The target was a GIY-YIG nuclease family protein from Bacteroidota.

Target sequence: MNRTHKYFTYIITTRNIKLLYVGVTSNLKQRLIEHVTGKRGGYTQRYQCHYLLYFEEFKYIDKAIKREKELKGWSKKKKFALIQTKNPQLKFLNDEILSQ

Starting antibody Fv (VH and VL, each numbered sequentially): VH: QVQLVQSGGEVKKPGASVKVSCKASGYADDGNQYSWVRQAPGQGLEWMGWINRFIGKINYEQKFQGRVTMTTDTSTGTAYMELRSLTSDDTAVYYCARREIDMTFPGQKYGMAVWGQGTTVTVSS VL: DIQLTQSPDSLAVSLGERATINCKSSQSLLNDLVNKFYLAWYQQKPGQPPKLLIYWASNRASGVPDRFSGSGSGTDFTLTISSLQAEDVAVYYCQQTATPHSTFGGGTKVDIK

All structures and binding outcomes were computed, and none was measured.

## Mutant 1

VH F54L replaced a ring that lay against target Asn16, and VL N31E replaced an amide hydrogen-bonded to the backbone of target Lys86. With these mutations, predicted binding weakened. The complex could not be modelled reliably. Glutamate cannot donate a hydrogen bond as asparagine can, which may have contributed, but the two mutations were not separated.

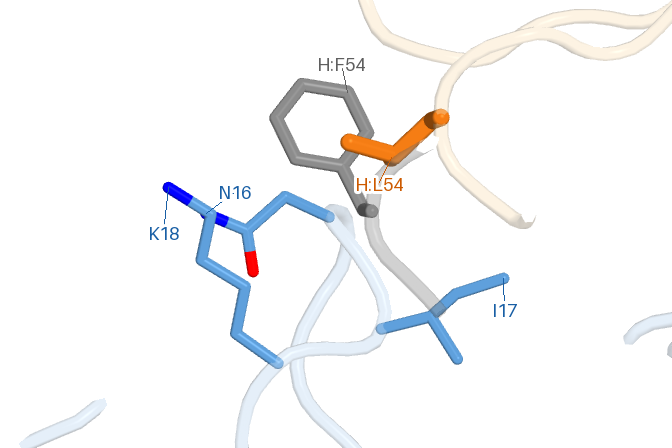
VH F54L is shown with the old side chain gray, the new one orange, and target Asn16, Ile17 and Lys18 blue. In every panel, a dashed line is a polar contact in that particular model; the text counts only contacts that most of the models share.

## Mutant 2

VH K57Y, VH K109T and VL T97H were combined. VH Lys57 had grazed target Gln84, VH Lys109 had formed a salt bridge with target Asp95, and VL Thr97 had contacted target Gln89 and hydrogen-bonded to Lys91. Relative to the running best, the mutations weakened the predicted association. No dependable binding geometry emerged; the removed charge and crowding by histidine were both possible causes.

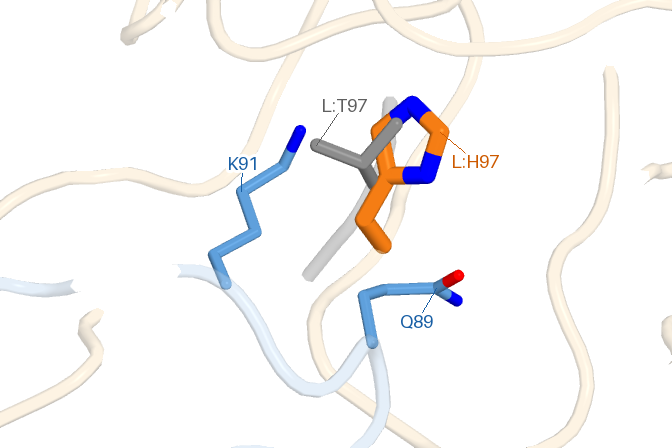
VL T97H is shown with target Gln89 and Lys91.

## Mutant 3

VH G31Q added a side chain where the CDR-H1 backbone hydrogen-bonded to that of target Arg15. This mutant's computed binding was weaker than that of the running best. Its placement was uncertain, but the loop may need glycine's small size or backbone freedom.

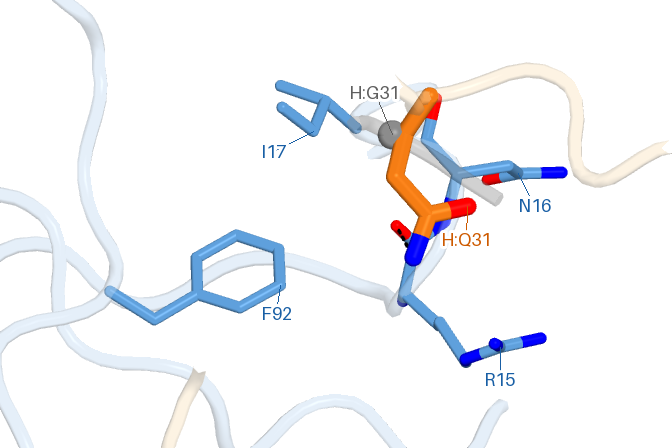
VH G31Q is shown with target Arg15, Asn16, Ile17 and Phe92.

## Mutant 4

VH Y27G removed a ring resting on target Arg15, and VH I55N put a polar group at a contact with target Ile17, Phe80 and Leu90. VH R99E reversed the charge of a residue that hydrogen-bonded to the target Gln89 backbone and lay against Lys91. With all three, predicted binding weakened. No reliable complex was obtained, although the loss of nonpolar surface was one plausible cost.

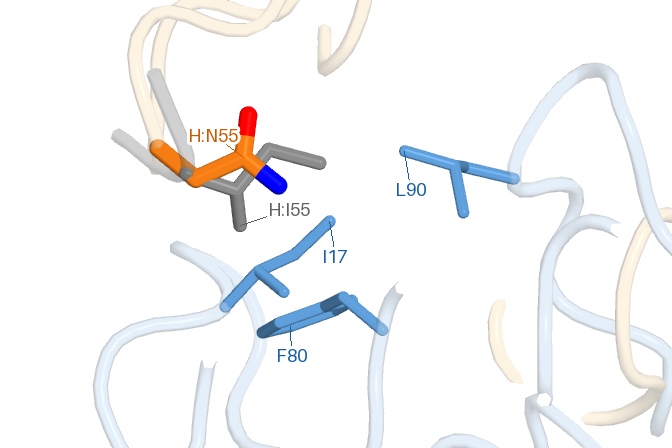
VH I55N is overlaid on the earlier design's pose, with target Ile17, Phe80 and Leu90.

## Mutant 5

VL L33I altered a CDR-L1 leucine nestled among target Tyr54, Phe55, Lys86 and Leu93. Relative to the running best, it weakened the modelled association. The new contacts could not be established. Isoleucine is equally large but branches nearer the backbone, so shape probably mattered here.

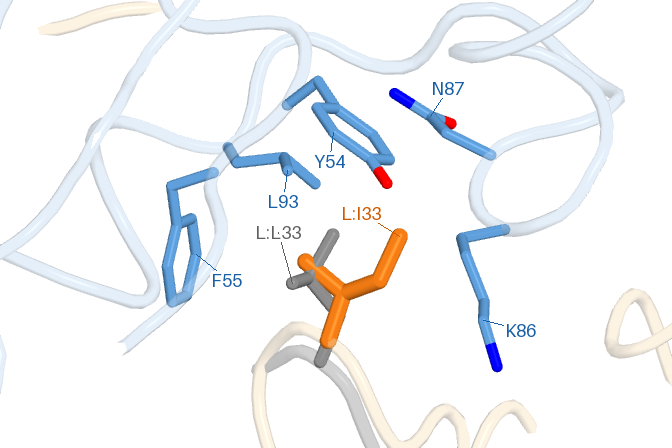
VL L33I is shown with target Tyr54, Phe55, Lys86, Asn87 and Leu93.

## Mutant 6

In CDR-H3, VH R99F replaced the arginine contacting target Gln89 and Lys91, and VH F105E replaced a ring lying on target Leu98. The double mutant's predicted binding was weaker than that of the running best. It had no well-defined placement. Phenylalanine cannot reproduce arginine's hydrogen bond, and glutamate suits a leucine neighbour poorly, so either might have contributed.

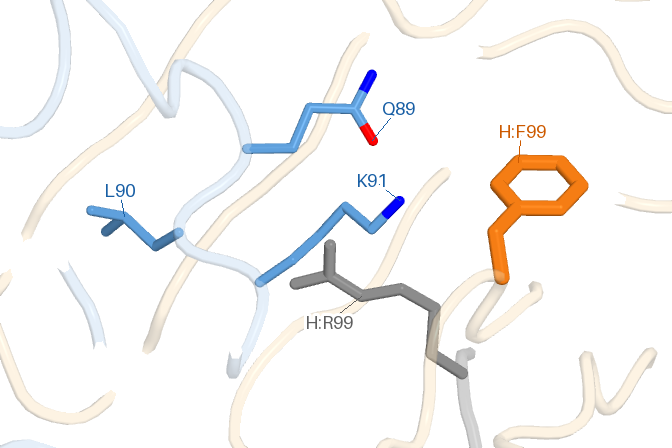
VH R99F is shown with target Gln89, Leu90 and Lys91.

## Mutant 7

VH F54N exchanged the ring against target Asn16 for a small amide. With this mutation, predicted binding held steady, and the starting design remained the running best. The asparagine still touched target Asn16 and added a hydrogen bond to its backbone, which may have offset the loss of the ring.

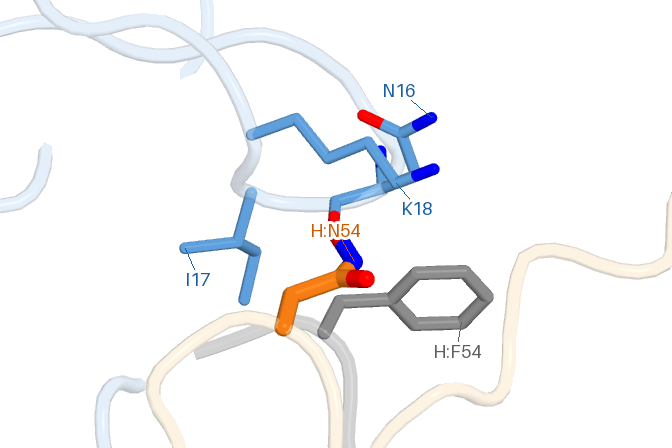
VH F54N is shown with target Asn16, Ile17 and Lys18.

## Mutant 8

VH N52I changed a CDR-H2 residue that only brushed target Ile17, and VL H101T changed a CDR-L3 residue with no consistent target contact. Relative to the running best, the pair greatly strengthened the predicted association, and both were carried forward.

VH Ile52 rested on target Leu90, VL Thr101 formed a backbone hydrogen bond with target Gln89, and VH Trp50 also met that glutamine. VH Ile55 lost its contact with target Leu90, and VL Thr97 its hydrogen bond to target Lys91. A nonpolar partner for the leucine and fuller engagement of the glutamine probably helped, though neither mutation could be credited alone.

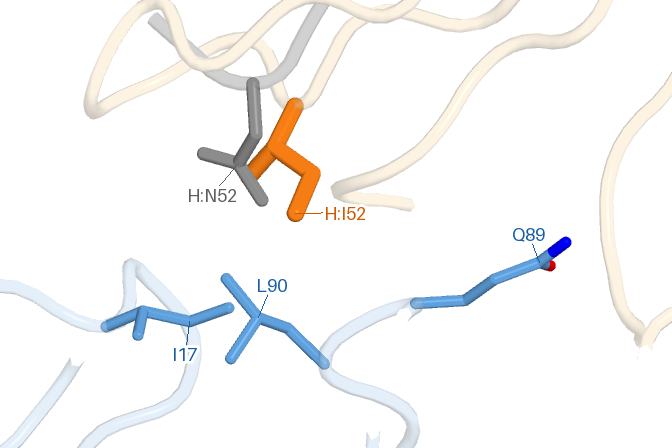
VH N52I is shown with target Ile17, Gln89 and Leu90.

## Mutant 9

VH G107S, VH Q108T and VL K36V were introduced together. VH Gly107 had skimmed target Tyr51, Asn94 and Asp95, while VH Gln108 had hydrogen-bonded to target Lys91 and Phe92 and leaned on the latter. VL Lys36 had touched target Glu96 and hydrogen-bonded to Ser99. This mutant's computed binding was stronger than that of the running best, which it replaced.

VH Ser107 grazed target Asp95, VH Thr108 kept both the packing and the hydrogen bond at target Phe92, and VL Val36 still touched target Glu96. VH Ile101 settled against target Arg15, and VL Thr97 regained its bond to target Lys91. The shorter, branched side chains may have preserved useful contacts with less flexibility.

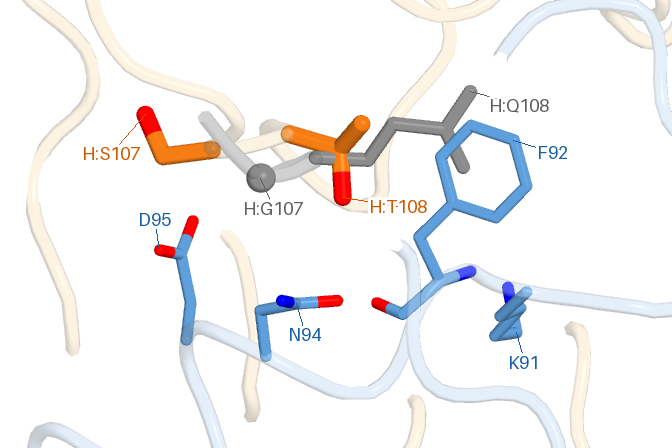
VH Q108T and VH G107S are shown with target Lys91, Phe92, Asn94 and Asp95.

## Mutant 10

VH G31N altered a glycine by then only brushing target Arg15, Asn16 and Ile17. VH I101L reshaped a contact with target Arg15 and Phe92, and VL T97S removed a methyl group beside target Gln89 and Lys91. With these mutations, predicted binding weakened sharply. No trustworthy structure resulted, leaving the cause unresolved.

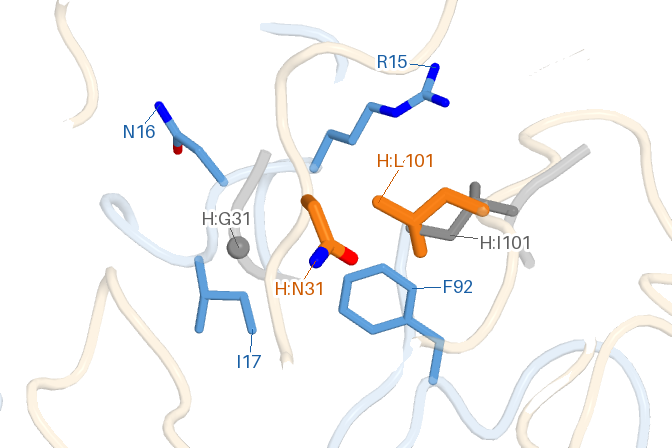
VH I101L and VH G31N are overlaid on the earlier design's pose, with target Arg15, Asn16, Ile17 and Phe92.

## Mutant 11

VH F105S removed a ring lying on target Val36 and Leu98. Relative to the running best, it left the predicted association essentially unaltered and was not retained. Serine made no lasting contact. VH Ile52 gained target Ile17, while VH Gln33, Arg99 and Met103 lost interactions with target Gln89, Lys91 and Arg15, respectively. The ring appeared dispensable despite its hydrophobic partners.

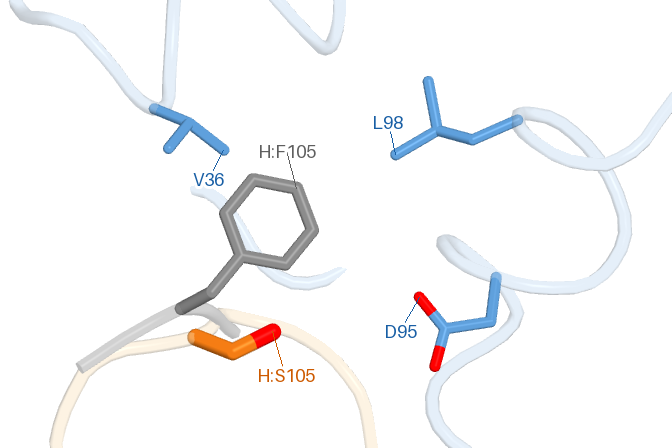
VH F105S is shown with target Val36, Asp95 and Leu98.

## Mutant 12

VH I101Q replaced the isoleucine against target Arg15 and Phe92, and VL V34R replaced a valine against target Phe55, Leu93 and Glu96. This mutant's predicted binding was far weaker than that of the running best. Its interface could not be defined, but longer polar side chains probably suited one or both of these partly hydrophobic sites poorly.

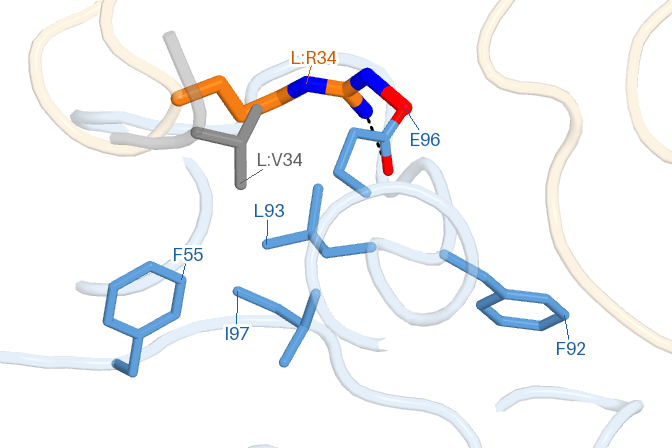
VL V34R is shown with target Phe55, Phe92, Leu93, Glu96 and Ile97.

## Mutant 13

VH G31Y placed a ring at the glycine near target Arg15, Asn16 and Ile17, and VH I55M altered a contact with target Ile17 and Phe80. With the pair, computed binding weakened greatly. No reliable arrangement was found. The result was consistent with a need for glycine at VH position 31, although methionine may have added a cost.

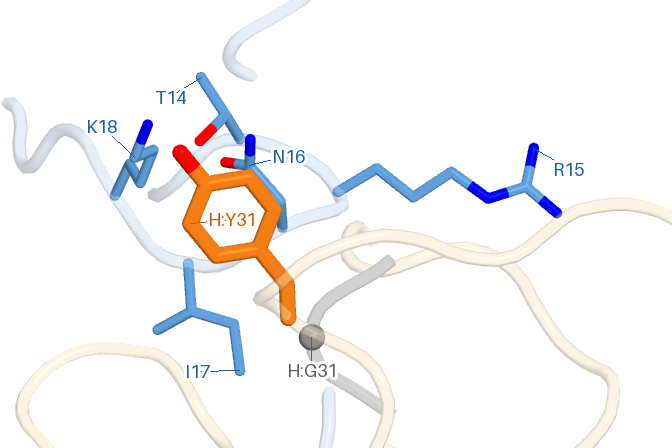
VH G31Y is overlaid on the earlier design's pose, with target Thr14 through Lys18.

## Mutant 14

VH I55Y enlarged the residue against target Ile17 and Phe80. VL N31R and VL D32E changed the residues holding target Lys86 by a hydrogen bond to its backbone and a salt bridge, respectively. Relative to the running best, the mutations greatly weakened the modelled association.

VH Tyr55 lay on target Phe80 and Leu90, but VL Arg31 had no stable contact and VL Glu32 scarcely reached target Lys86. Losing the hold on this lysine was a likely cause, since arginine brought a like charge and glutamate repositioned the carboxylate. A contribution from the tyrosine could not be excluded.

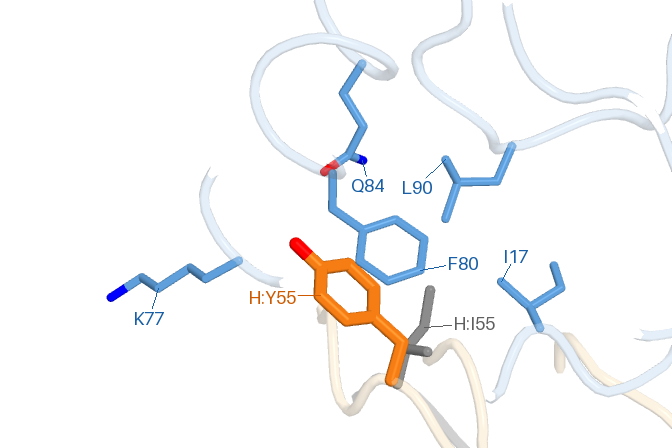
VH I55Y is shown with target Ile17, Lys77, Phe80, Gln84 and Leu90.

## Mutant 15

VH K109N replaced a lysine that had no persistent target contact in the running best. This mutant's predicted binding was far weaker than its parent's. The complex was poorly defined, and the contacts did not explain the loss. The lysine had paired with target Asp95 in the starting design, so its charge may still have mattered.

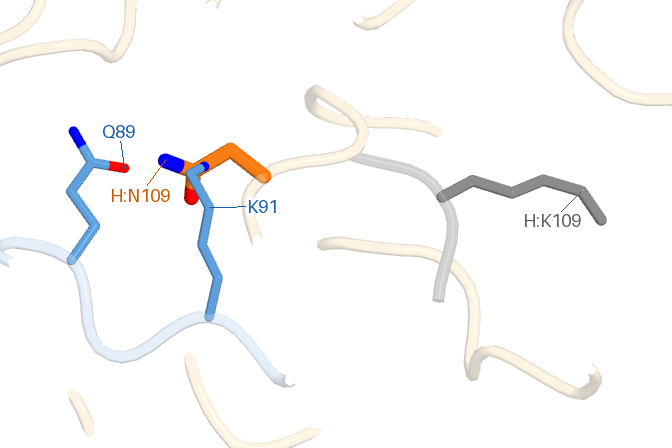
VH K109N is overlaid on the earlier design's pose, with target Gln89 and Lys91.

## Mutant 16

VL Y38L replaced a tyrosine that lay along target Lys91 and hydrogen-bonded to Glu96. With this mutation, predicted binding weakened. Leucine kept the lysine contact but not the hydrogen bond. VH Arg99, VL Val34 and VL Trp56 also lost packing against target Lys91, Phe55 and Asp95, respectively, suggesting that the tyrosine helped to seat the surrounding loops.

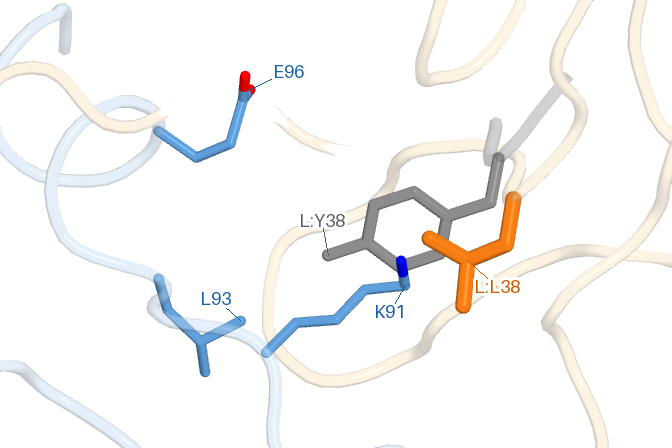
VL Y38L is shown with target Lys91, Leu93 and Glu96.

## Mutant 17

VH P106H replaced a CDR-H3 proline set against target Val36, His50 and Tyr51. Relative to the running best, it strengthened the predicted association and was retained. Histidine kept those partners and also reached target Asn94. VH Lys57 gained contacts with target Phe80 and Leu90, VH Arg99 drew away from the similarly charged target Lys91, and VL Val34 lost target Phe55. The larger ring's reach and reduced repulsion may both have helped.

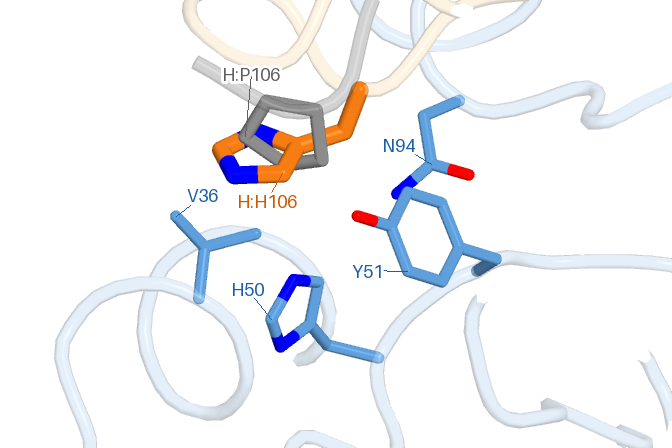
VH P106H is shown with target Val36, His50, Tyr51 and Asn94.

## Final design and target preferences

Mutant 17 was the best overall, with predicted binding far stronger than that of the starting design and a confidently modelled interface. It carried VH N52I, P106H, G107S and Q108T, together with VL K36V and H101T.

Final sequence: VH: QVQLVQSGGEVKKPGASVKVSCKASGYADDGNQYSWVRQAPGQGLEWMGWIIRFIGKINYEQKFQGRVTMTTDTSTGTAYMELRSLTSDDTAVYYCARREIDMTFHSTKYGMAVWGQGTTVTVSS VL: DIQLTQSPDSLAVSLGERATINCKSSQSLLNDLVNVFYLAWYQQKPGQPPKLLIYWASNRASGVPDRFSGSGSGTDFTLTISSLQAEDVAVYYCQQTATPTSTFGGGTKVDIK

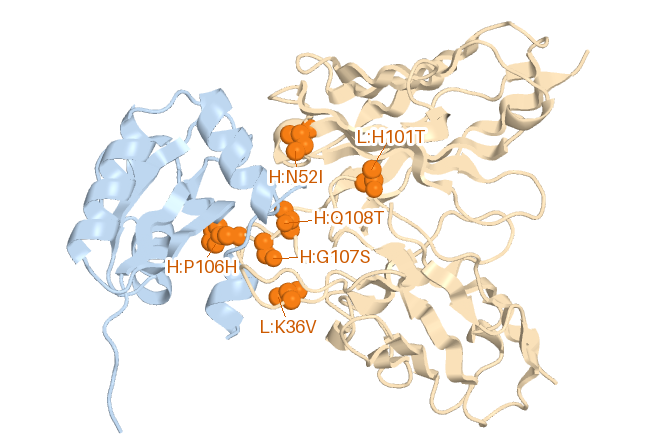
The final complex is shown with the target pale blue, the binder pale orange and the side chains that differ from the start as orange spheres.

The predictions favored a binder that followed the target from Lys86 to Glu96 with well-placed polar groups. VL Asn31 and Asp32 held target Lys86; VH Gln33 and Arg99 and VL Thr99 and Thr101 hydrogen-bonded to target Gln89; and VH Thr108 bonded to the backbone of target Phe92. The acidic target residues Asp95 and Glu96 were matched by a positive charge at VH Lys109 and a hydroxyl-bearing ring at VL Tyr38.

Around these, the predictions favored branched nonpolar side chains: VH Ile52 on target Leu90, VH Ile55 on target Ile17 and Phe80, VH Ile101 on target Arg15 and Phe92, VL Leu33 on target Tyr54 and Phe55, and VL Val34 on target Leu93. Histidine was preferred to proline at VH position 106, while VH positions 54 and 105 tolerated asparagine and serine, respectively.

Single mutations predicted to weaken binding argued against giving VH Gly31 a large side chain, shifting the branch of VL Leu33, neutralizing VH Lys109 or making VL Tyr38 aliphatic. Polar replacements at VH Ile55, VH Ile101 and VL Val34, and longer partners for target Lys86, were also disfavored, though they were tested only in combinations.